Nanobody variants against a DUF448 protein

The target is a DUF448 domain-containing protein from Actinomycetota.

Target sequence: MKERKAPVRTCVGCGTARDKRELVRVVRTPEGHVELDGSGKANGRGAYVCPSTDCFDAAAKRRRFTSALRVNLLEDDLERLRRDLEHLLEDRMATQGR

Starting nanobody, numbered sequentially along the chain: EVQLVESGGGLVQPGGSLRLSCAASGFLLMYYSMSWVRQAPGKGLEWIGRINSHGSTEYNPSLQSLVTISRDNSKNTLYLQMNSLRAEDTATYYCARQNGLTEYFDYWGQGTTVTVSS

Predicted complex (target, then binder):
Amino acid sequence: MKERKAPVRTCVGCGTARDKRELVRVVRTPEGHVELDGSGKANGRGAYVCPSTDCFDAAAKRRRFTSALRVNLLEDDLERLRRDLEHLLEDRMATQGR
Amino acid sequence: EVQLVESGGGLVQPGGSLRLSCAASGFLLMYYSMSWVRQAPGKGLEWIGRINSHGSTEYNPSLQSLVTISRDNSKNTLYLQMNSLRAEDTATYYCARQNGLTEYFDYWGQGTTVTVSS
């Protein structure tokens, strides 16, 4: 049986499955850094979240990034990643709202 | 820059209805959880309700039958419909952007004042 052509991933915040192009990837790089992966091509272990602060916050508060990435995330890391997500969403506004 | 601007307040008679608006700029409402909060003169803040990024609403149980929160993503505008207004609903009404990680609101509007008086 043929699979869908577009890969599907599950949001670690809300549990909804979506085309991975509709999600934001959070990656743990081989160097151990955790960052947003705008290209989707960064090396490392990845977790996906809807492009919304609700899903990010749910995942963070329930330690879903910690389990998916197998890394201990400090509150400062989560706050930085959340700010990075806000900037990404603002950049999408600039391209979508026009 | 992030801005929230409420409008639609004014003087209304008891039993009346009013729809407040909150125009957002600098971000898209559809990506955030947004709340309405009010403050009566000389009183503390009272949370009215919330609409999340998926469009689901949650209300203060004491106000649930009197209010409806909605949004129009094409206008990037949040709404609060209030019905059966009473003198106790006299307050300044604010929209606020929620931060679920910290449990605080990170941006507030300037507020719009509703006065319910006969």

All structures and changes in binding described here are computed predictions, and none has been measured.

Trial 1 changes the binder's Tyr31 to Leu in CDR1 and Leu101 to Phe in CDR3. Tyr31 hydrogen-bonds through its backbone to target Thr53 and rests on target Leu89. Leu101 makes a backbone hydrogen bond to target Asp57 and lies against target Leu78, Glu79 and Arg82. Predicted binding is far weaker, so the starting nanobody remains the working design. The variant cannot be placed reliably on the target, and the effects of the two edits cannot be separated.

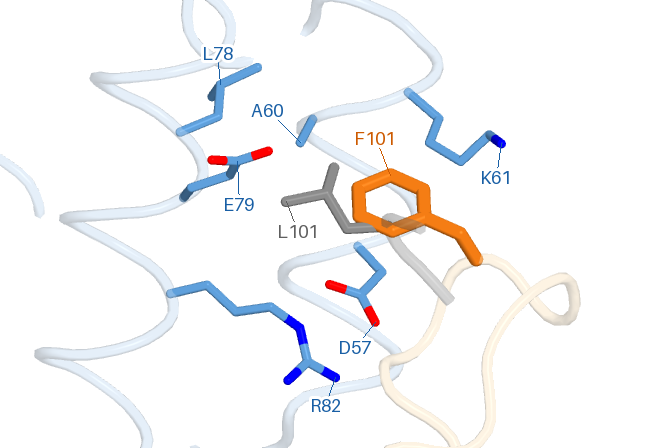
Leu101 to Phe, laid onto the earlier design's pose near target Asp57, Leu78, Glu79 and Arg82, with the old side chain gray, the new one orange and target residues blue. In every panel, a dashed line is a polar contact in that particular model; the text goes by what most predictions agree on, which may be fewer bonds.

Trial 2 changes Ser33 to Glu in CDR1, where the serine only grazes target Thr53 and Asp54. The edit is predicted to stabilize the complex and enters the working design. The glutamate makes just as little contact with those residues, so the contacts do not explain the gain.

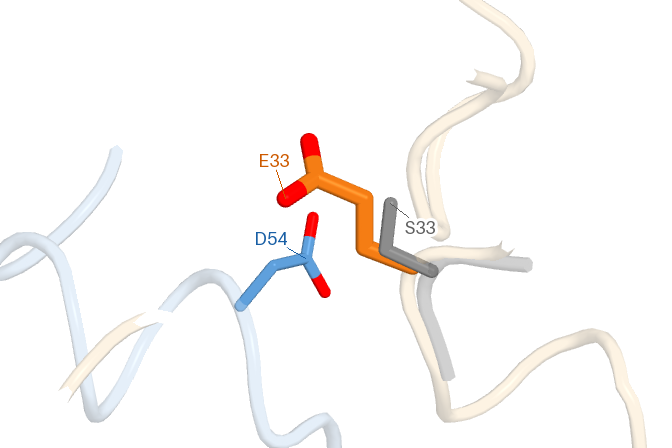
Ser33 to Glu beside target Asp54.

Trial 3 changes Gly100 to Leu in CDR3. The glycine's backbone hydrogen-bonds to target Asp57. Predicted binding is weaker, and the glycine stays. Leucine keeps that bond and leans on target Asp54 and Asp57, but the binder's neighboring Leu101 trades its packing against target Glu79 for target Asp57. A side chain at position 100 may push the loop out of its preferred seat.

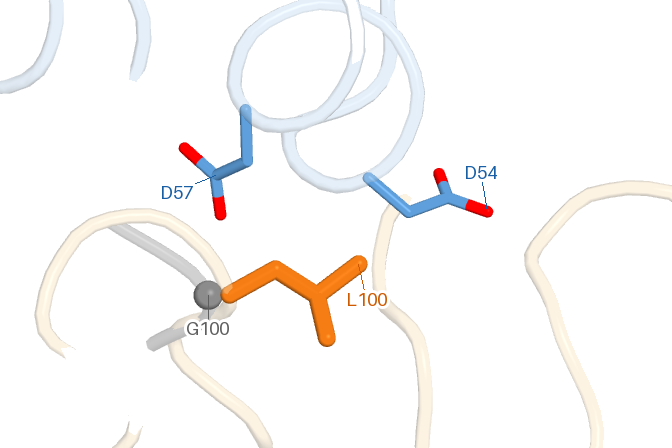
Gly100 to Leu with target Asp54 and Asp57.

Trial 4 makes two CDR3 edits, Arg97 to Lys and Asn99 to Gln. Arg97 forms a salt bridge with target Glu86, while Asn99 touches and hydrogen-bonds to target Arg82. The pair is predicted to destabilize the complex greatly and is dropped. No dependable bound structure emerges. Both edits preserve the general chemistry while changing reach and shape, which suggests that geometry matters at one or both positions.

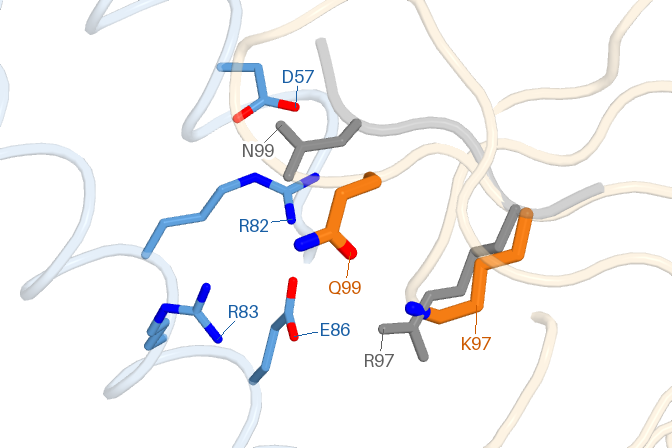
Arg97 to Lys and Asn99 to Gln near target Asp57, Arg82 and Glu86.

Trial 5 changes the binder's Arg97 to Leu and Leu101 to Val. The arginine pairs with target Glu86, and the leucine covers target Leu78, Glu79 and Arg82. Predicted binding is much weaker, and neither edit is kept. The bound arrangement is uncertain, but leucine cannot form a salt bridge and valine has a shorter reach, so either edit could be responsible.

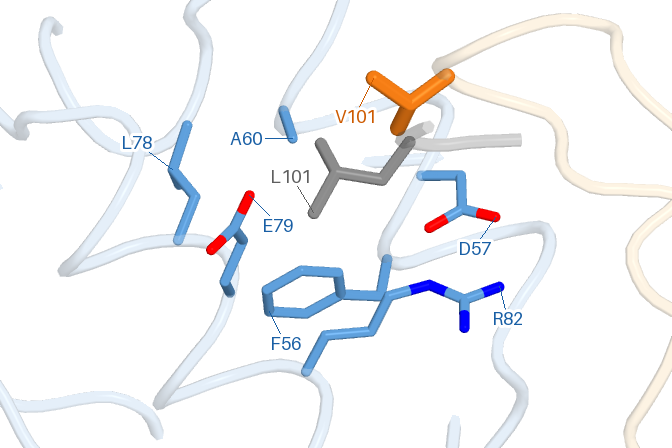
Leu101 to Val among target Phe56, Asp57, Leu78, Glu79 and Arg82.

Trial 6 combines His54 to Tyr in CDR2 with Leu101 to Asp in CDR3. His54 sits against target Cys50 and Cys55, and Leu101 against the patch around target Leu78. A large destabilization is predicted, so the working design is unchanged. There is no trustworthy pose to inspect. Aspartate would plausibly be unwelcome between the target's acidic Asp57 and Glu79, though the tyrosine may also contribute.

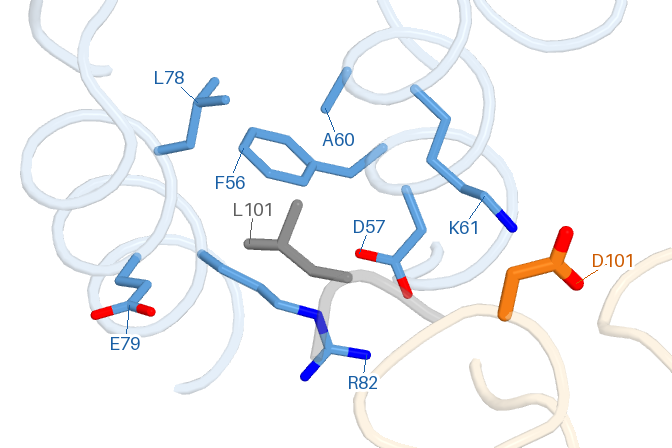
Leu101 to Asp, laid onto the earlier design's pose near target Asp57, Leu78, Glu79 and Arg82.

Trial 7 changes the binder's Tyr31 to Ser and Gly100 to Lys. Tyr31 contacts target Thr53 and Leu89, and Gly100 bonds to target Asp57. The variant is predicted to bind far more weakly and is set aside. Ser31 holds on to target Thr53 and adds a hydrogen bond to the backbone of target Pro51, but gives up target Leu89. Lys100 touches target Asp57 and adds a backbone bond to target Lys61. As in trial 3, binder Leu101 loses target Glu79, hinting again at a displaced loop.

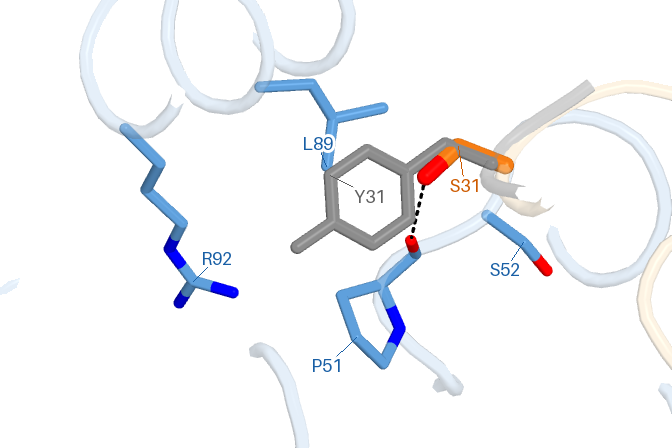
Tyr31 to Ser with target Pro51, Ser52, Leu89 and Arg92.

Trial 8 changes Gln98 to Val and Thr102 to Arg in CDR3. The old residues merely brush target Arg82 and Glu79, respectively. Predicted binding is stronger, and both edits are carried forward. Val98 remains at the margin, whereas Arg102 lies along target Glu79 and forms a salt bridge with it. A long, positive side chain reaching this acidic helix is the likely benefit, although neither edit is tested alone.

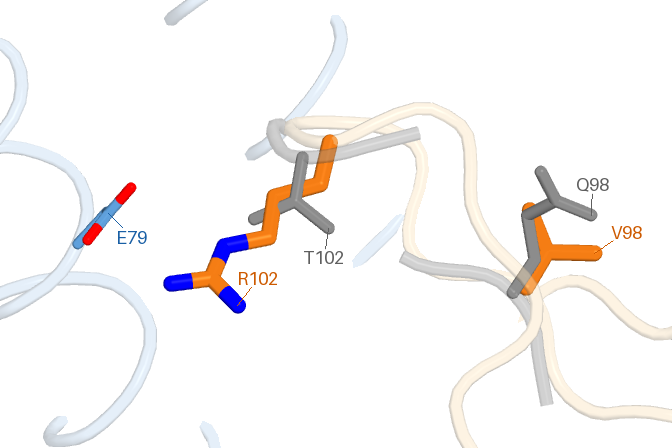
Thr102 to Arg and Gln98 to Val, shown with target Glu79.

Trial 9 changes Phe27 to Tyr in CDR1 and Glu103 to Asp in CDR3. Phe27 has only glancing contact with target Met93, and Glu103 forms a salt bridge with target Lys61. Together the edits are predicted to stabilize the complex, and they join the working design. Tyr27 stays peripheral and Asp103 keeps the bridge. Elsewhere, binder Gly100 gains a backbone bond to target Lys61, and binder Tyr32 settles against target Glu86. The shorter acid may draw the lysine toward the loop, but the credit belongs to the pair.

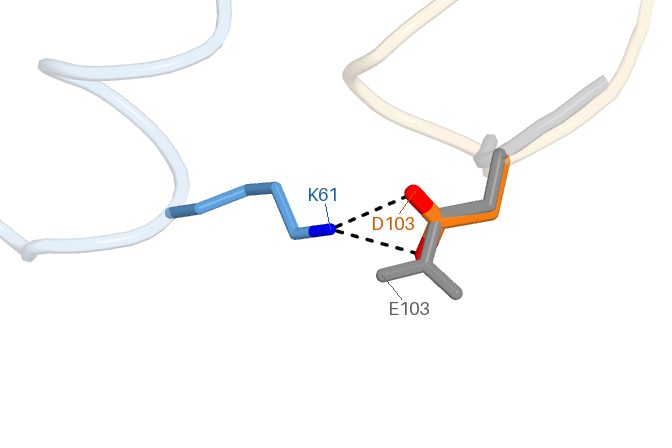
Glu103 to Asp beside target Lys61.

Trial 10 changes the binder's Leu101 to Asp and Arg102 to His. Leu101 occupies the patch around target Leu78, and Arg102 now bridges to both Glu75 and Glu79 of the target. Predicted binding becomes far weaker, and the edits are discarded. The variant has no reliable placement. Losing a hydrophobic side chain while making the loop more negative probably suits this acidic surface poorly.

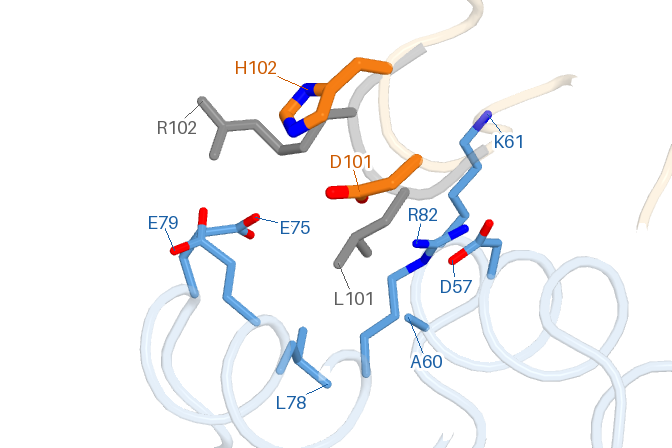
Leu101 to Asp and Arg102 to His near target Asp57, Glu75, Leu78 and Glu79.

Trial 11 changes the binder's Tyr27 to Met and Gly100 to Asp. Tyr27 skims target Met93, and the Gly100 backbone bonds to target Asp57 and Lys61. These edits are predicted to destabilize the complex severely and are not retained. Met27 is as marginal as the tyrosine. Asp100 keeps both bonds and even forms a salt bridge with target Lys61, but it presses against the like-charged target Asp57. Binder Tyr32, Leu101 and Arg102 lose contacts with target Glu86, Glu79 and Glu75, respectively, which probably outweighs the new bridge.

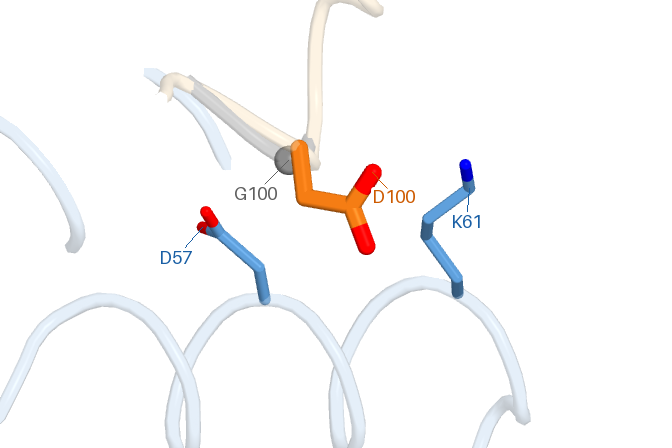
Gly100 to Asp with target Asp57 and Lys61.

Trial 12 changes the binder's Tyr32 to Arg and Gly100 to Asn. Tyr32 rests on target Thr53 and Glu86, while Gly100 bonds to target Asp57 and Lys61. Much weaker binding is predicted, and the working design stands. Arg32 gains a salt bridge with target Glu86 but comes close to the positive target Arg82. Asn100 leans on target Asp57, and binder Leu101 again loses target Glu79. Charge repulsion, loop crowding or both could account for the result.

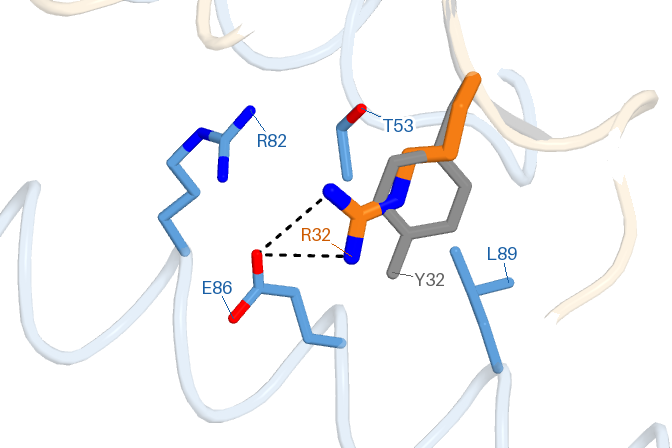
Tyr32 to Arg among target Thr53, Arg82, Glu86 and Leu89.

Trial 13 pairs Tyr31 to Ser with Asn99 to Glu on the binder. Tyr31 contacts target Thr53 and Leu89, and Asn99 lies against target Arg82. Predicted binding is about the same, so the edits are not adopted. Ser31 exchanges target Leu89 for a bond to the backbone of target Pro51, Glu99 forms a salt bridge with target Arg82, and binder Tyr32 loses target Glu86. Gains and losses may cancel. That serine is tolerated here casts suspicion on Lys100 in trial 7.

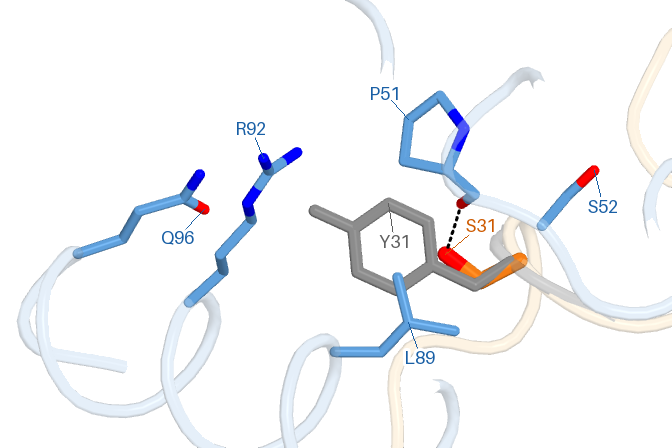
Tyr31 to Ser near target Pro51, Leu89, Arg92 and Gln96.

Trial 14 makes a single edit, Asn99 to Leu, where the binder meets target Arg82. It is predicted to destabilize the complex, and the asparagine stays. Leucine makes only faint contact with target Asp57 and Arg82, suggesting that a polar side chain fits better between these charged residues.

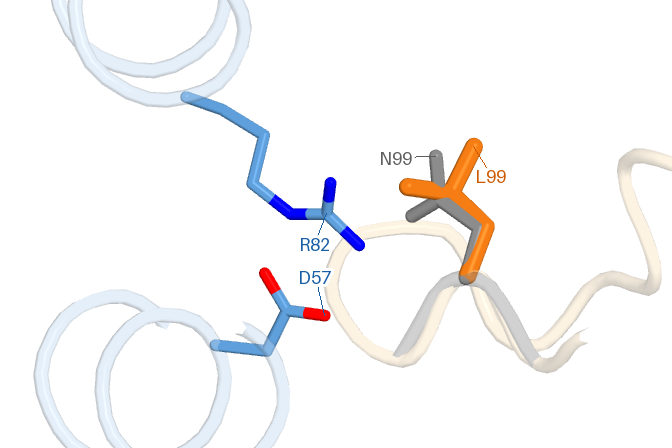
Asn99 to Leu with target Asp57 and Arg82.

Trial 15 changes Leu29 to Ile in CDR1 and Asn99 to His in CDR3. Leu29 has no persistent target contact, and Asn99 touches target Arg82. The predicted stability of the complex is essentially unchanged, and the working design is left as it is. Ile29 also makes no lasting contact, while His99 maintains the one with target Arg82, consistent with position 99 accepting several polar residues.

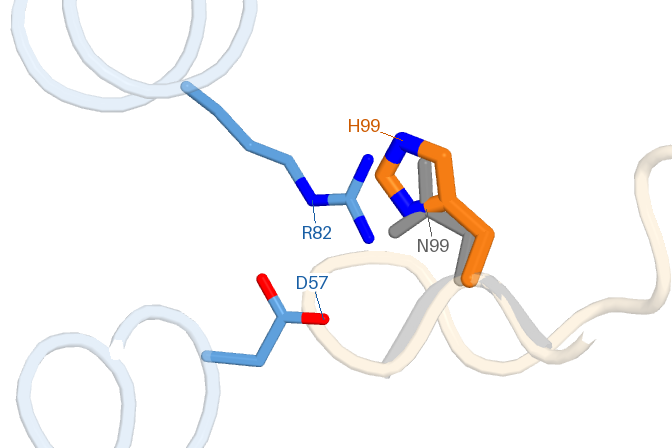
Asn99 to His with target Asp57 and Arg82.

Trial 16 changes the binder's Leu101 to Phe and Asp103 to Gly. Leu101 lies against target Leu78, Glu79 and Arg82, and Asp103 pairs with target Lys61. Binding is predicted to be weaker, so both edits are dropped. The ring picks up packing with target Asp57 and Ala60 but leaves target Arg82. Target Lys61 loses both its salt bridge and its bond to binder Gly100. Releasing that lysine is a plausible cost, though the ring may share the blame.

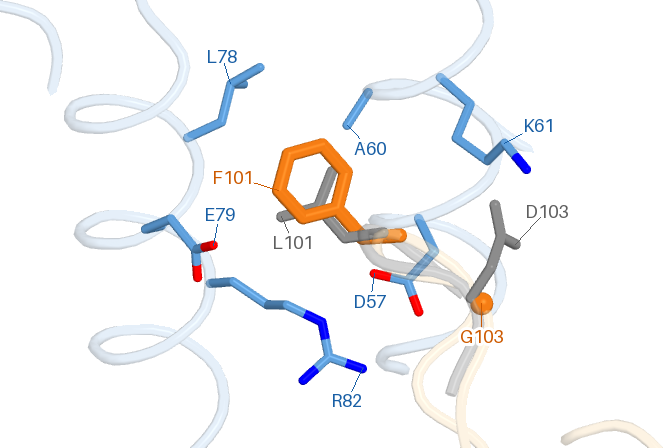
Leu101 to Phe and Asp103 to Gly among target Asp57, Ala60, Lys61, Leu78 and Arg82.

Trial 17 changes the binder's Arg102 to Pro. The arginine forms salt bridges with target Glu75 and Glu79. The prediction is a less stable complex, and the arginine is kept. Proline makes no sustained target contact, and binder Leu101 shifts toward target Phe56, losing target Leu78 and its bond to target Asp57. New CDR1 contacts with target Leu89 and Arg92 apparently cannot make up for the lost charge and altered loop.

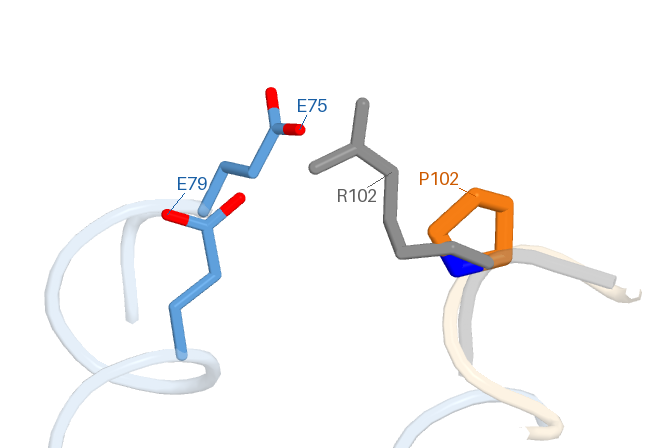
Arg102 to Pro beside target Glu75 and Glu79.

Trial 18 changes the binder's Tyr31 to Arg and Val98 to Trp. Tyr31 shares a backbone hydrogen bond with target Thr53 and rests on target Leu89, while Val98 hardly reaches target Arg82. Stronger binding is predicted, and both edits pass into the working design. Arg31 preserves the tyrosine's contacts and adds packing against target Pro51 and a further backbone bond to target Thr53. Trp98 remains marginal. The arginine's long, flexible chain may fit this surface better, but a contribution from the tryptophan cannot be excluded.

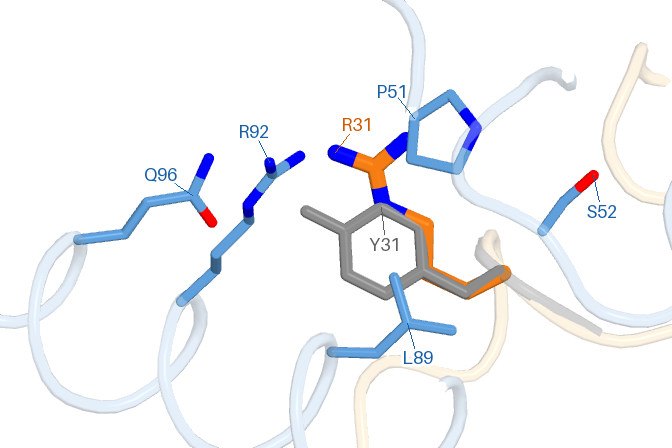
Tyr31 to Arg near target Pro51, Leu89, Arg92 and Gln96.

Trial 19 changes the binder's Glu33 to Lys and Leu101 to Ile. Glu33 now sits near the like-charged target Asp54, and Leu101 bonds to target Asp57 while covering target Leu78, Glu79 and Arg82. Predicted binding is far weaker, and neither edit is kept. Lys33 forms a salt bridge with target Asp54. Ile101 touches target Phe56 and Asp57 but loses the backbone bond and its contact with target Glu79. Branching next to the backbone may unseat the loop, although the lysine's effect is not isolated.

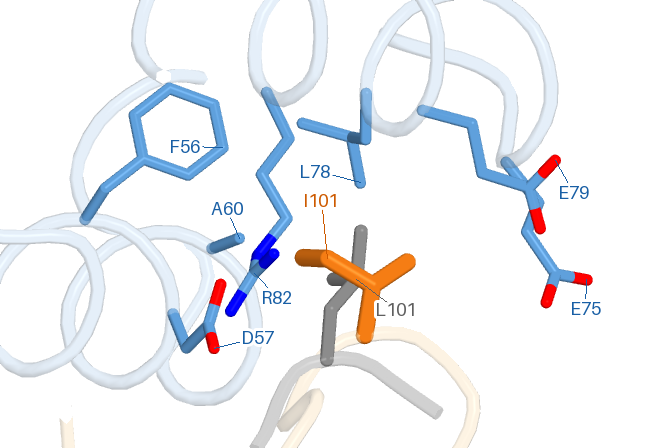
Leu101 to Ile among target Phe56, Asp57, Leu78, Glu79 and Arg82.

The best design overall is the one from trial 18, with predicted binding far stronger than that of the starting nanobody. Relative to the start, it carries Phe27 to Tyr, Tyr31 to Arg, Ser33 to Glu, Gln98 to Trp, Thr102 to Arg and Glu103 to Asp.

Final sequence: EVQLVESGGGLVQPGGSLRLSCAASGYLLMRYEMSWVRQAPGKGLEWIGRINSHGSTEYNPSLQSLVTISRDNSKNTLYLQMNSLRAEDTATYYCARWNGLRDYFDYWGQGTTVTVSS

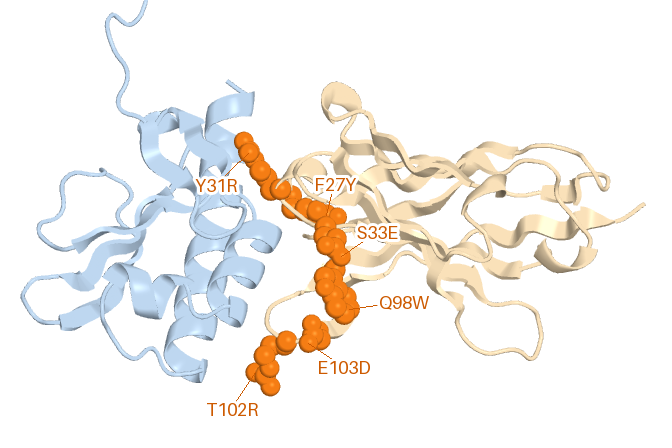
The whole final complex, with the target pale blue, the binder pale orange and the side chains that differ from the start as orange spheres.

Against this target, the predictions favor a CDR3 with glycine at 100 and leucine at 101. Their backbones engage target Asp57, and the leucine fits against target Leu78, Glu79 and Arg82. Around them, the favored binder residues are complementary charges: Arg97 for target Glu86, Arg102 for target Glu75 and Glu79, and Asp103 for target Lys61. Binder position 99 does best with a polar side chain that stays against target Arg82.

In the other loops, the favored design has Arg31 spanning target Pro51 and Leu89 with its backbone bonded to target Thr53, an edit tested only alongside Trp98. Binder Tyr32 rests on target Thr53 and Glu86, binder Leu28 on target Met93 and binder His54 on target Cys55, while the binder's small, polar Ser53 hydrogen-bonds to target Ser52 and Asp54. Glutamate is favored over serine at binder position 33, despite the nearby target Asp54.

The predictions argue against a side chain at binder position 100, any of the tested replacements for Arg97 or Leu101, leucine at 99 and proline at 102, though positions 97 and 101 change only in combination with other edits. They also caution against judging a variant by a new salt bridge, since several variants gain one while disturbing the contacts of binder Leu101 and are predicted to bind far more weakly.